# Single changes in an antibody Fv against a DUF427 domain-containing protein

Target, a DUF427 domain-containing protein: MTQTGEKLTIRDARTGRTIAEARADQYQKVEGNWYIDPAAVEQRVLKTTAHEYRCPYKGRCFYVDFEDGGDRTERVAWIYDDPKPGWEHIKGQYGFYAGETAAKFGKTREDARP

Starting Fv: VH: EVQLVESGGGLVQPGKSLKLSCEASGFDLSEYIMHWVRQAPGRGLESVAYITGTGGLTKYADAVKGRFTVSRDNAKNLLFLQMNILKSEDTAMYYCARFSEHSAYWGQGTMVTVSS VL: DIQMTQSPSSLPASLGDRVTINCQASQDVSGRVNWYQQKPGKAPKLLIYYASNLADGVPSRFSGSGSGRDSSFTISSLESEDIGSYYCQQNYDAPLTFGPGTKLEIK

Predicted starting complex, target first:
């Protein structure tokens, strides 16, 4: 379980390249997943796509791919640009799988924390 | 590892109150939307209420609106359903549940019987 | 709230049969339907999510499909352990409403 208040580092699972490096005040955990402020995300290696997912509570999100040179990993993240009422706190943050779910899907991994 | 255990059911008379509890283990309750779902004997599943992780948003089925209140104590990993002004049609097995896009976790349920 | 209907309500079948259960929503749900199996005295168990994906540990004889308002659930070759009730649940817009159920019985 990720401890609140510690640095969170997210990496592309295929290349090990850093996607996000967030202080405790730049991320939150919602529905078992990380939501990270854009300021803590390496946006130069991310491409928001037209591929949608609709959450019955939060609304529509778009998947985000990792792209760096010739390396590409699909659906490493997602973003809610216009979440439903009651979910404004995640607007514009990048969502990432956490913990065992991240390991299961194999798109990203997070650095170990004490 | 994820476990949900309901408690607090029993036999009650119409018009009385009962409070159900759901103890969560294996996950941090405060991170998840939680649901109460009921099933009358021999009948189908019916959504009763849900509550967001912080408790800032709650929703209720029309049949229980104004009589039931869902709440949570995230520090203790507990979910509650306060049931007031019980009616015979509230007789059901009550489940707490956590639904996600690719998984669902249910407790084993607690039986509420409302009878004179 | 999105209302769900389900047919048939009761389905007697023989071992080895292919069985199909249908579910319809009161509005377009883009086929976003989950399917649950419930054995007597037990909590429901998720079999299919997002119309057609098998949940972890679910045998490949179970399948689902859906688009728009309509979805279906199929058991390709019925086995004795498949006795129970089956429910669809839309996962498009909260609250996540259920169909009325189909009771599957072995003849």
């Amino acid at each position: 379980m990720t401890q609140t208040g510690e640095k969170l580092t997210i990496r592309d699972a295929r290349t090990g390249r850093t996607i996000a490096e967030a202080r405790a005040d730049q991320y939150q955990k919602v529905e078992g997943n990380w939501y990270i402020d854009p300021a803590a995300v390496e946006q130069r290696v991310l491409k928001t796509t037209a591929h949608e997912y609709r959450c019955p509570y939060k609304g529509r999100c778009f998947y985000v791919d990792f792209e760096d040179g010739g390396d590409r990993t699909e659906r490493v993240a997602w973003i809610y640009d216009d979440p439903k009422p009651g979910w404004e706190h995640i607007k514009g943050q990048y969502g990432f799988y956490a913990g065992e779910t991240a390991a299961k899907f194999g798109k990203t991994r997070e650095d170990a924390r004490p | 590892e994820v476990q949900l255990v309901e408690s607090g059911g029993g036999l009650v008379q119409p018009g009385k109150s009962l409070k159900l509890s759901c103890e969560a283990s294996g996950f941090d309750l405060s991170e998840y939307i939680m649901h109460w779902v009921r099933q009358a004997p021999g009948r189908g599943l019916e959504s009763v209420a849900y509550i967001t992780g912080t408790g800032g948003l709650t929703k209720y089925a029309d049949a229980v609106k104004g009589r039931f209140t869902v709440s949570r104590d995230n520090a203790k990993n507990l979910l509650f359903l306060q049931m007031n002004i019980l009616k015979s049609e509230d007789t059901a097995m009550y489940y707490c549940a956590r639904f996600s896009e690719h998984s669902a976790y249910w407790g084993q349920g607690t039986m509420v019987t409302v009878s004179s | 709230d999105i209302q769900m209907t389900q047919s048939p309500s009761s389905l007697p079948a023989s071992l080895g049969d292919r069985v199909t259960i249908n579910c319809q929503a009161s509005q377009d749900v883009s086929g976003r339907v989950n399917w649950y199996q419930q054995k007597p005295g037990k909590a429901p168990k998720l079999l299919i999510y997002y119309a057609s994906n098998l949940a972890d540990g679910v045998p490949s004889r179970f399948s689902g499909s859906g688009s728009g308002r309509d979805s279906s659930f199929t058991i390709s070759s019925l086995e004795s352990e498949d006795i129970g009730s089956y429910y669809c649940q839309q996962n498009y817009d909260a609250p996540l409403t259920f169909g009325p159920g189909t009771k599957l019985e072995i003849k």

All complexes described here were modelled, and the binding outcomes are predictions from them, not measurements.

## Step 1: H:E31Y

The H:E31Y variant was predicted to perform on par with the parent sequence. (H: and L: mark the binder's heavy and light chains, unprefixed residues are the target's, and numbering is sequential along each chain.) In CDR-H1, H:Glu31 lay against Lys29 and made a backbone-to-backbone hydrogen bond with target Glu31. Tyrosine kept both and added a backbone bond to Gly32, with no clear benefit.

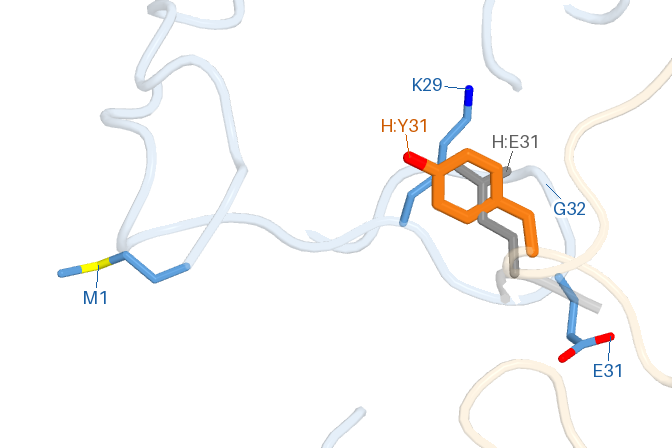
H:E31Y near Lys29, Glu31 and Gly32, with the old side chain gray, the new one orange and target residues blue. The close-ups each come from a single predicted structure, whose polar contacts are dashed; the description keeps to bonds found in a majority of the models.

## Step 2: L:D56Y

For L:D56Y, the computed call on binding was neutral. L:Asp56 in CDR-L2 formed a salt bridge with Lys104, whereas tyrosine found no lasting partner. That bridge was apparently worth little, as is common for ion pairs exposed to water.

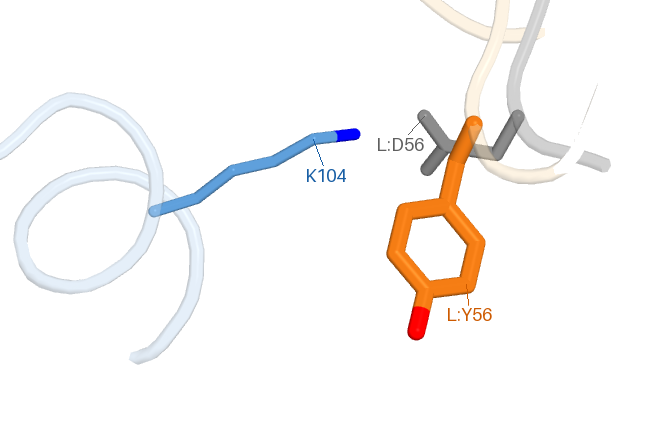
L:D56Y beside target Lys104.

## Step 3: H:E31F

The binder with H:E31F was a predicted hit comparable to the parent sequence. Like tyrosine, phenylalanine kept the contacts with Lys29 and Glu31 and added the bond to Gly32. These hydrogen bonds use the main chain, which may explain why an acid and an aromatic ring served equally well.

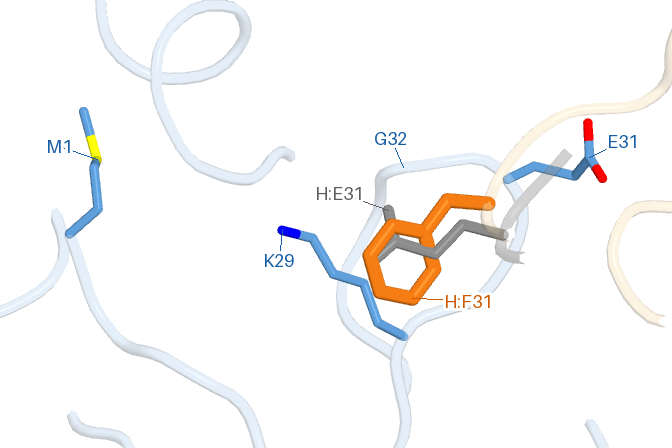
H:E31F with target Lys29, Glu31 and Gly32.

## Step 4: H:S103R

Relative to the parent sequence, H:S103R made the predicted interaction stronger, and it was carried forward. H:Ser103 in CDR-H3 had no persistent contact, but the long, positive arginine formed a salt bridge with Glu100 on a target helix.

Neighbours joined in: H:Arg98 also bridged to Glu100, H:Tyr105 hydrogen-bonded to it, and H:Glu101 settled against Phe105. The new charge pair probably helped draw the loop onto this helix.

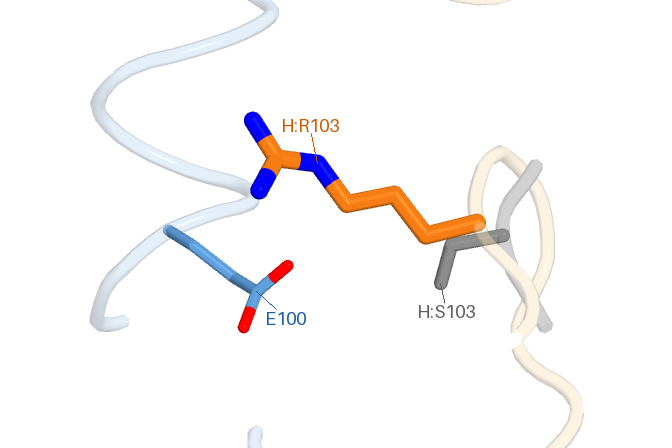
H:S103R and target Glu100.

## Step 5: L:Y49I

With L:Y49I, the modelled binder appeared to bind less tightly. The framework residue L:Tyr49 only grazed Lys104 and Phe105, and isoleucine lost even that. The contacts just gained by H:Arg98, H:Glu101 and H:Tyr105 disappeared too. Position 49 typically lies next to CDR-H3, so the ring may have been supporting that loop.

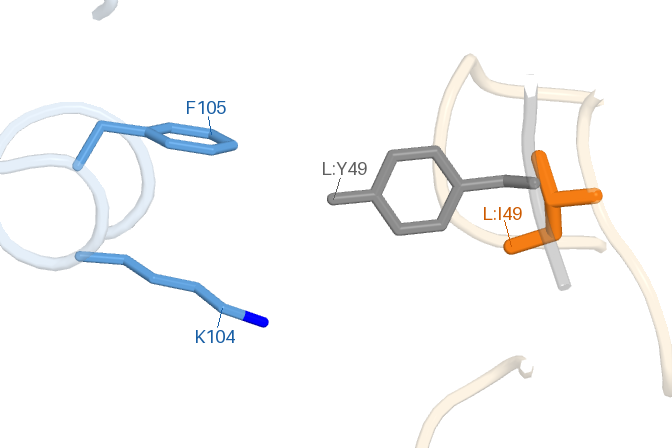
L:Y49I near target Lys104 and Phe105.

## Step 6: H:I33V

The H:I33V variant was predicted to do about as well as the parent sequence. In CDR-H1, the smaller valine reproduced isoleucine's backbone hydrogen bond to Glu31 and its packing against Glu31, Tyr57 and Trp87. Elsewhere, H:Arg98 lost Glu100, H:Glu101 lost Phe105 and L:Leu96 lost Tyr57, all without evident cost. Such secondary losses therefore cannot fully explain step 5.

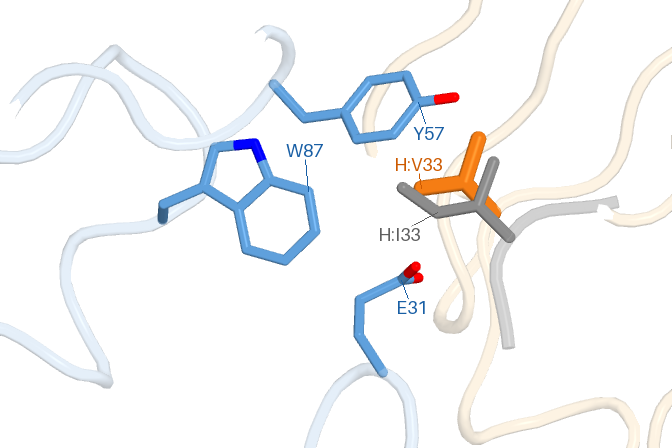
H:I33V among target Glu31, Tyr57 and Trp87.

## Step 7: L:L96M

The predicted effect of L:L96M on binding was neutral. L:Leu96 in CDR-L3 rested against Pro56 and Tyr57, while the more flexible methionine merely brushed Tyr57. The step 4 contacts of H:Arg98, H:Glu101 and H:Tyr105 dropped out, but L:Arg32 gained packing and a hydrogen bond with Tyr53, which may have compensated.

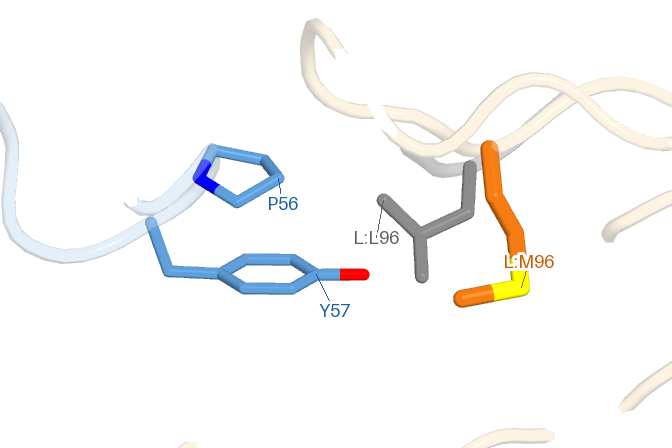
L:L96M next to target Pro56 and Tyr57.

## Step 8: L:A94H

The binder with L:A94H was a weaker predicted hit than the parent sequence. L:Ala94 in CDR-L3 made a backbone-to-backbone hydrogen bond with Pro56 and touched Tyr57. Histidine contacted both residues and bonded to the Pro56 backbone, but the main-chain pairing was gone.

L:Arg32 picked up Tyr53, while L:Leu96 lost Tyr57 and both H:Arg98 and H:Tyr105 lost Glu100. Since similar shifts were harmless in step 7, the likelier problem was a bulky ring disturbing the close backbone fit.

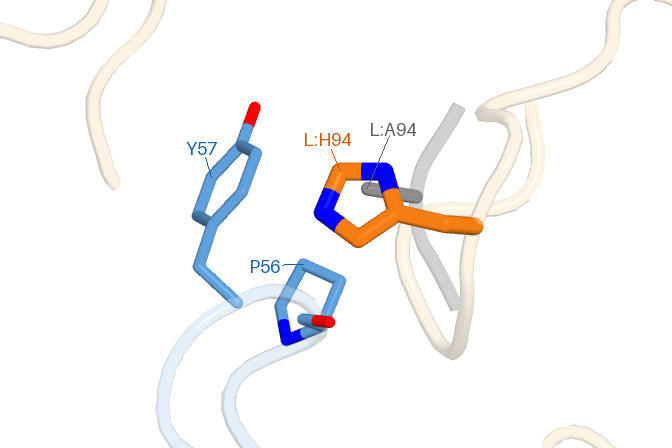
L:A94H beside target Pro56 and Tyr57.

## Step 9: H:H102F

H:H102F strengthened the computed interaction relative to the parent sequence and was kept alongside H:S103R. H:His102 in CDR-H3 had been lying against Thr101 and Lys104. Phenylalanine retained those and extended to Glu100 and Phe105. A larger, nonpolar ring plausibly suited this helix face, where it could cover an aromatic neighbour and the carbon portions of polar side chains without burying histidine's nitrogens.

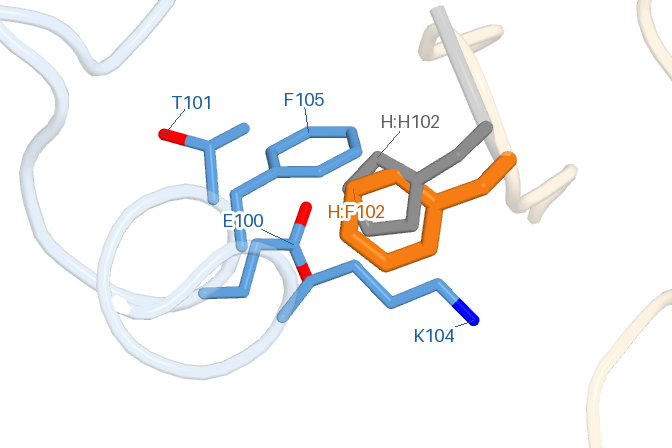
H:H102F with target Glu100, Thr101, Lys104 and Phe105.

## Step 10: L:R32I

With L:R32I, the binder was predicted to bind more tightly, and this change also joined the parent sequence. L:Arg32 in CDR-L1 had contacted Tyr53 and hydrogen-bonded to the backbone of Arg54. Isoleucine instead nestled against Arg54. L:Tyr50 took over the bond to that backbone, and H:Glu101 gained contact with Tyr53.

Removing a positive charge beside a target arginine probably helped, especially as a neighbour replaced the lost hydrogen bond.

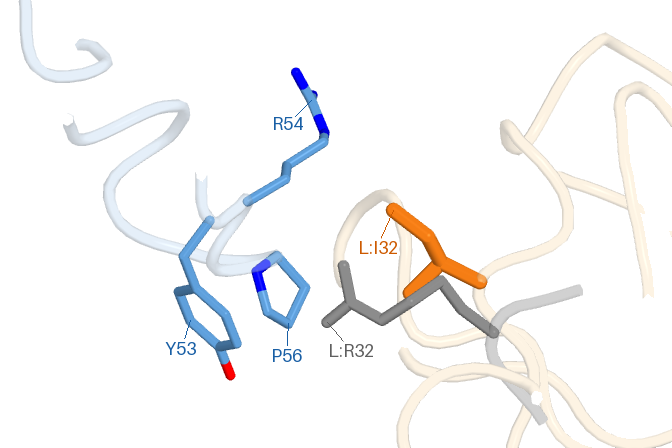
L:R32I near target Tyr53, Arg54 and Pro56.

## Step 11: H:L57I

The H:L57I variant matched the parent sequence in predicted performance. H:Leu57 in CDR-H2 had only a glancing contact with Trp87, and isoleucine leaned on Gly86 instead. This looked like an even trade between similar hydrophobes at the edge of the site.

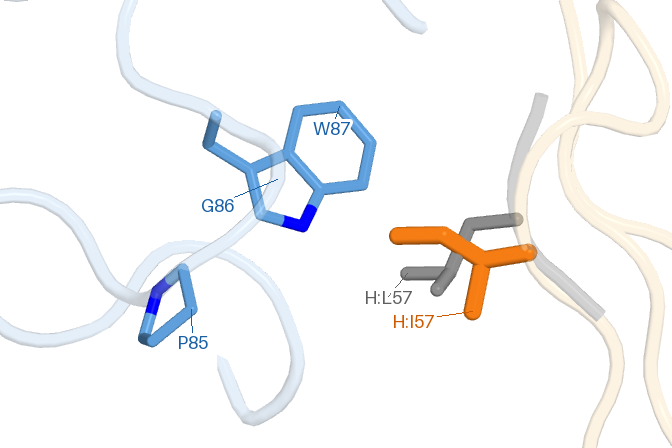
H:L57I beside target Pro85, Gly86 and Trp87.

## Step 12: H:D28E

H:D28E was judged neutral for predicted binding. Neither acid at this CDR-H1 position engaged the target consistently, so the extra length had little to offer. A salt bridge appeared elsewhere, between H:Glu101 and Arg75, without a clear gain.

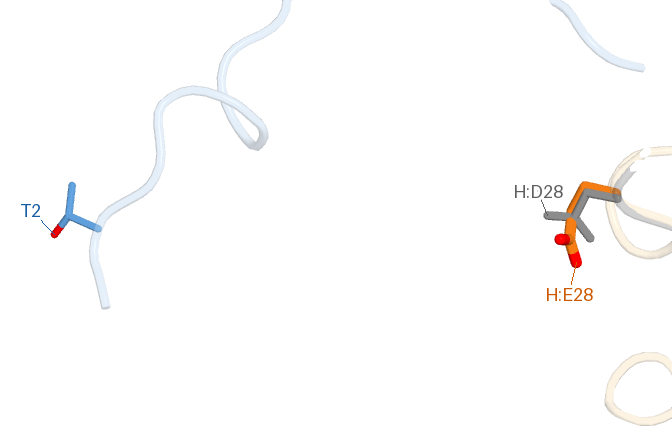
H:D28E with target Thr2.

## Step 13: L:Y50F

The binder with L:Y50F came out as a weaker predicted hit than the parent sequence. Phenylalanine preserved this CDR-L2 residue's packing against Tyr53 but lost the hydrogen bond to the Arg54 backbone. Because only a hydroxyl was removed, the result pointed to that bond, which L:Tyr50 had inherited in step 10.

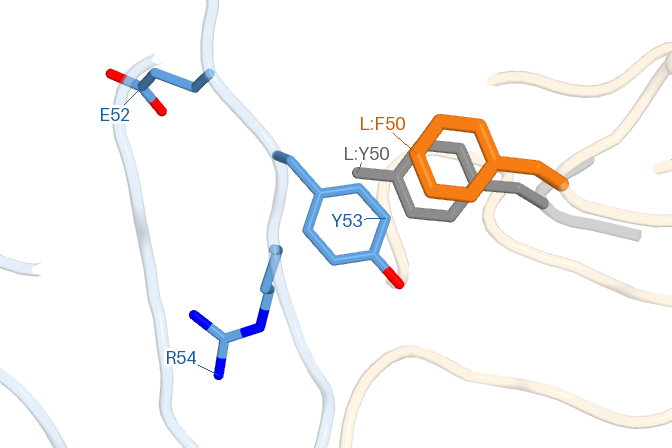
L:Y50F near target Glu52, Tyr53 and Arg54.

## Step 14: H:Y50Q

H:Y50Q left the modelled interaction neither stronger nor weaker than the parent sequence's. H:Tyr50 in CDR-H2 sat against Tyr57, which glutamine hardly reached. The ring may have been dispensable because H:Ile33, H:His35 and L:Ala94 also engaged Tyr57.

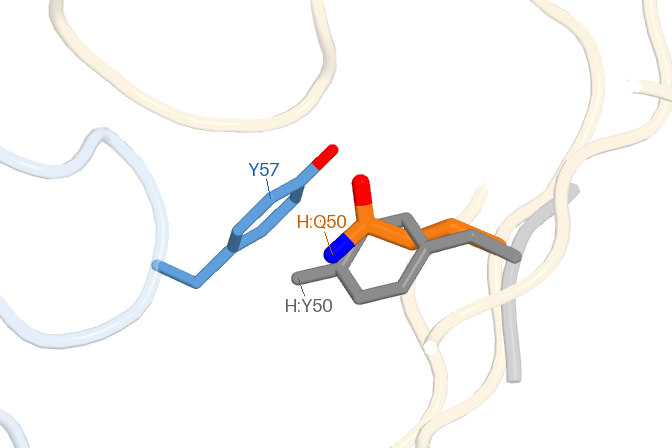
H:Y50Q and target Tyr57.

## Step 15: L:Y49R

With L:Y49R, the binder was predicted to bind far less tightly. Tyrosine's faint contact with Lys104 vanished, and arginine made no stable replacement. More tellingly, H:Arg103 lost its salt bridge to Glu100, and H:Glu101 lost Tyr53 and Phase105.

Both replacements of L:Tyr49 thus disturbed CDR-H3, consistent with a supporting role for the ring. A positive charge near Lys104 may have made this one more damaging.

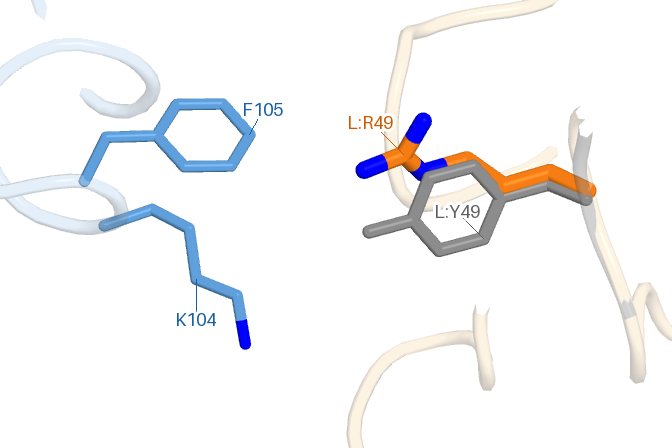
L:Y49R near target Lys104 and Phe105.

## Step 16: H:T52Y

The H:T52Y variant performed level with the parent sequence in the predictions. H:Thr52 in CDR-H2 touched Trp87, and tyrosine kept that contact while adding a hydrogen bond to it. The bridge from H:Glu101 to Arg75 also appeared. The contacts do not explain why these additions brought no gain.

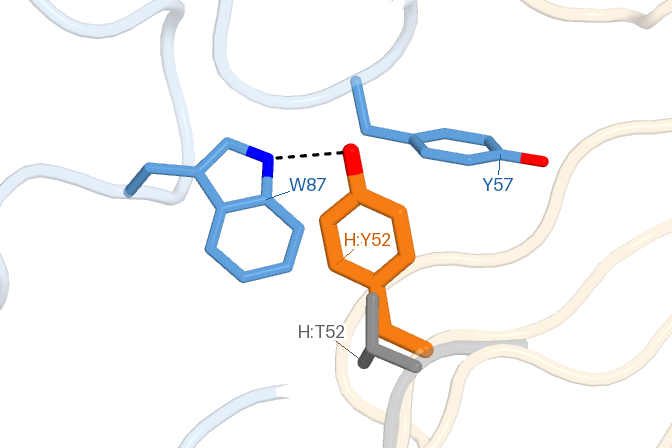
H:T52Y with target Tyr57 and Trp87.

## Step 17: H:I33L

The computed verdict on H:I33L was neutral. Leucine gave up isoleucine's packing against Glu31 but kept the backbone hydrogen bond to it and the contacts with Tyr57 and Trp87. Together with valine in step 6, this suggested that the exact shape of the aliphatic side chain mattered little.

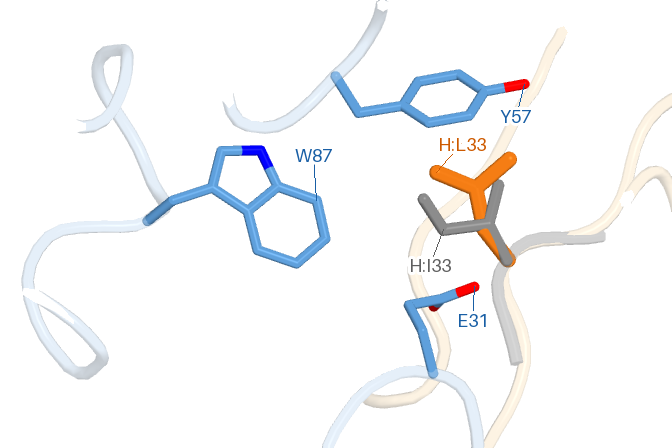
H:I33L among target Glu31, Tyr57 and Trp87.

## The resulting design

The best design carried H:H102F/H:S103R/L:R32I. It was predicted to bind far better than the starting Fv, and its interface was modelled with confidence.

Final sequence: VH: EVQLVESGGGLVQPGKSLKLSCEASGFDLSEYIMHWVRQAPGRGLESVAYITGTGGLTKYADAVKGRFTVSRDNAKNLLFLQMNILKSEDTAMYYCARFSEFRAYWGQGTMVTVSS VL: DIQMTQSPSSLPASLGDRVTINCQASQDVSGIVNWYQQKPGKAPKLLIYYASNLADGVPSRFSGSGSGRDSSFTISSLESEDIGSYYCQQNYDAPLTFGPGTKLEIK

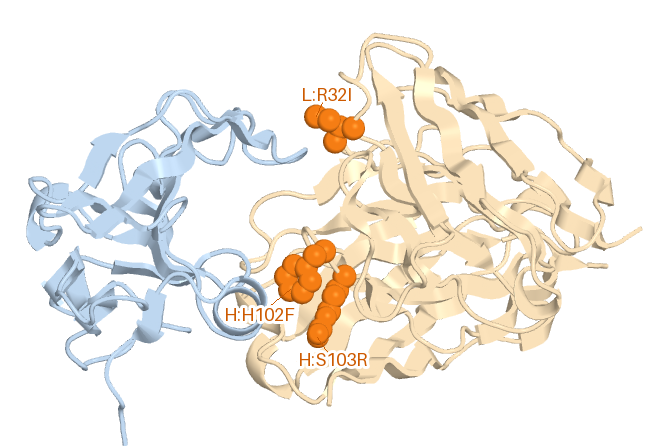
The final complex, with the target pale blue, the binder pale orange and side chains that differ from the start as orange spheres.

## What the predictions favor against this target

On the helix spanning Glu100 to Phe105, the predictions favored a nonpolar aromatic ring at H:102 and an arginine at H:103 to pair with Glu100, backed by H:Arg98 and H:Tyr105. At Tyr53 and Arg54, they favored an uncharged hydrophobe at L:32 together with tyrosine at L:50, whose hydroxyl could reach the target backbone. L:Tyr92 and L:Asp93 also held Arg54, the latter bridging to Lys84 as well, though neither was varied.

Around Pro56, Tyr57 and Trp87, the models favored a small residue at L:94 and accepted isoleucine, valine or leucine at H:33. The untested H:His35 supplied a hydrogen bond to Tyr57. The changes tried at H:28, H:31, H:50, H:52, H:57, L:56 and L:96 made little predicted difference.

The predictions argued against bulk at L:94, a positive charge at L:32, loss of the L:Tyr50 hydroxyl and, above all, replacing L:Tyr49 with arginine. Isoleucine was also disfavored there, so that tyrosine looked worth keeping despite its minimal contact with the target.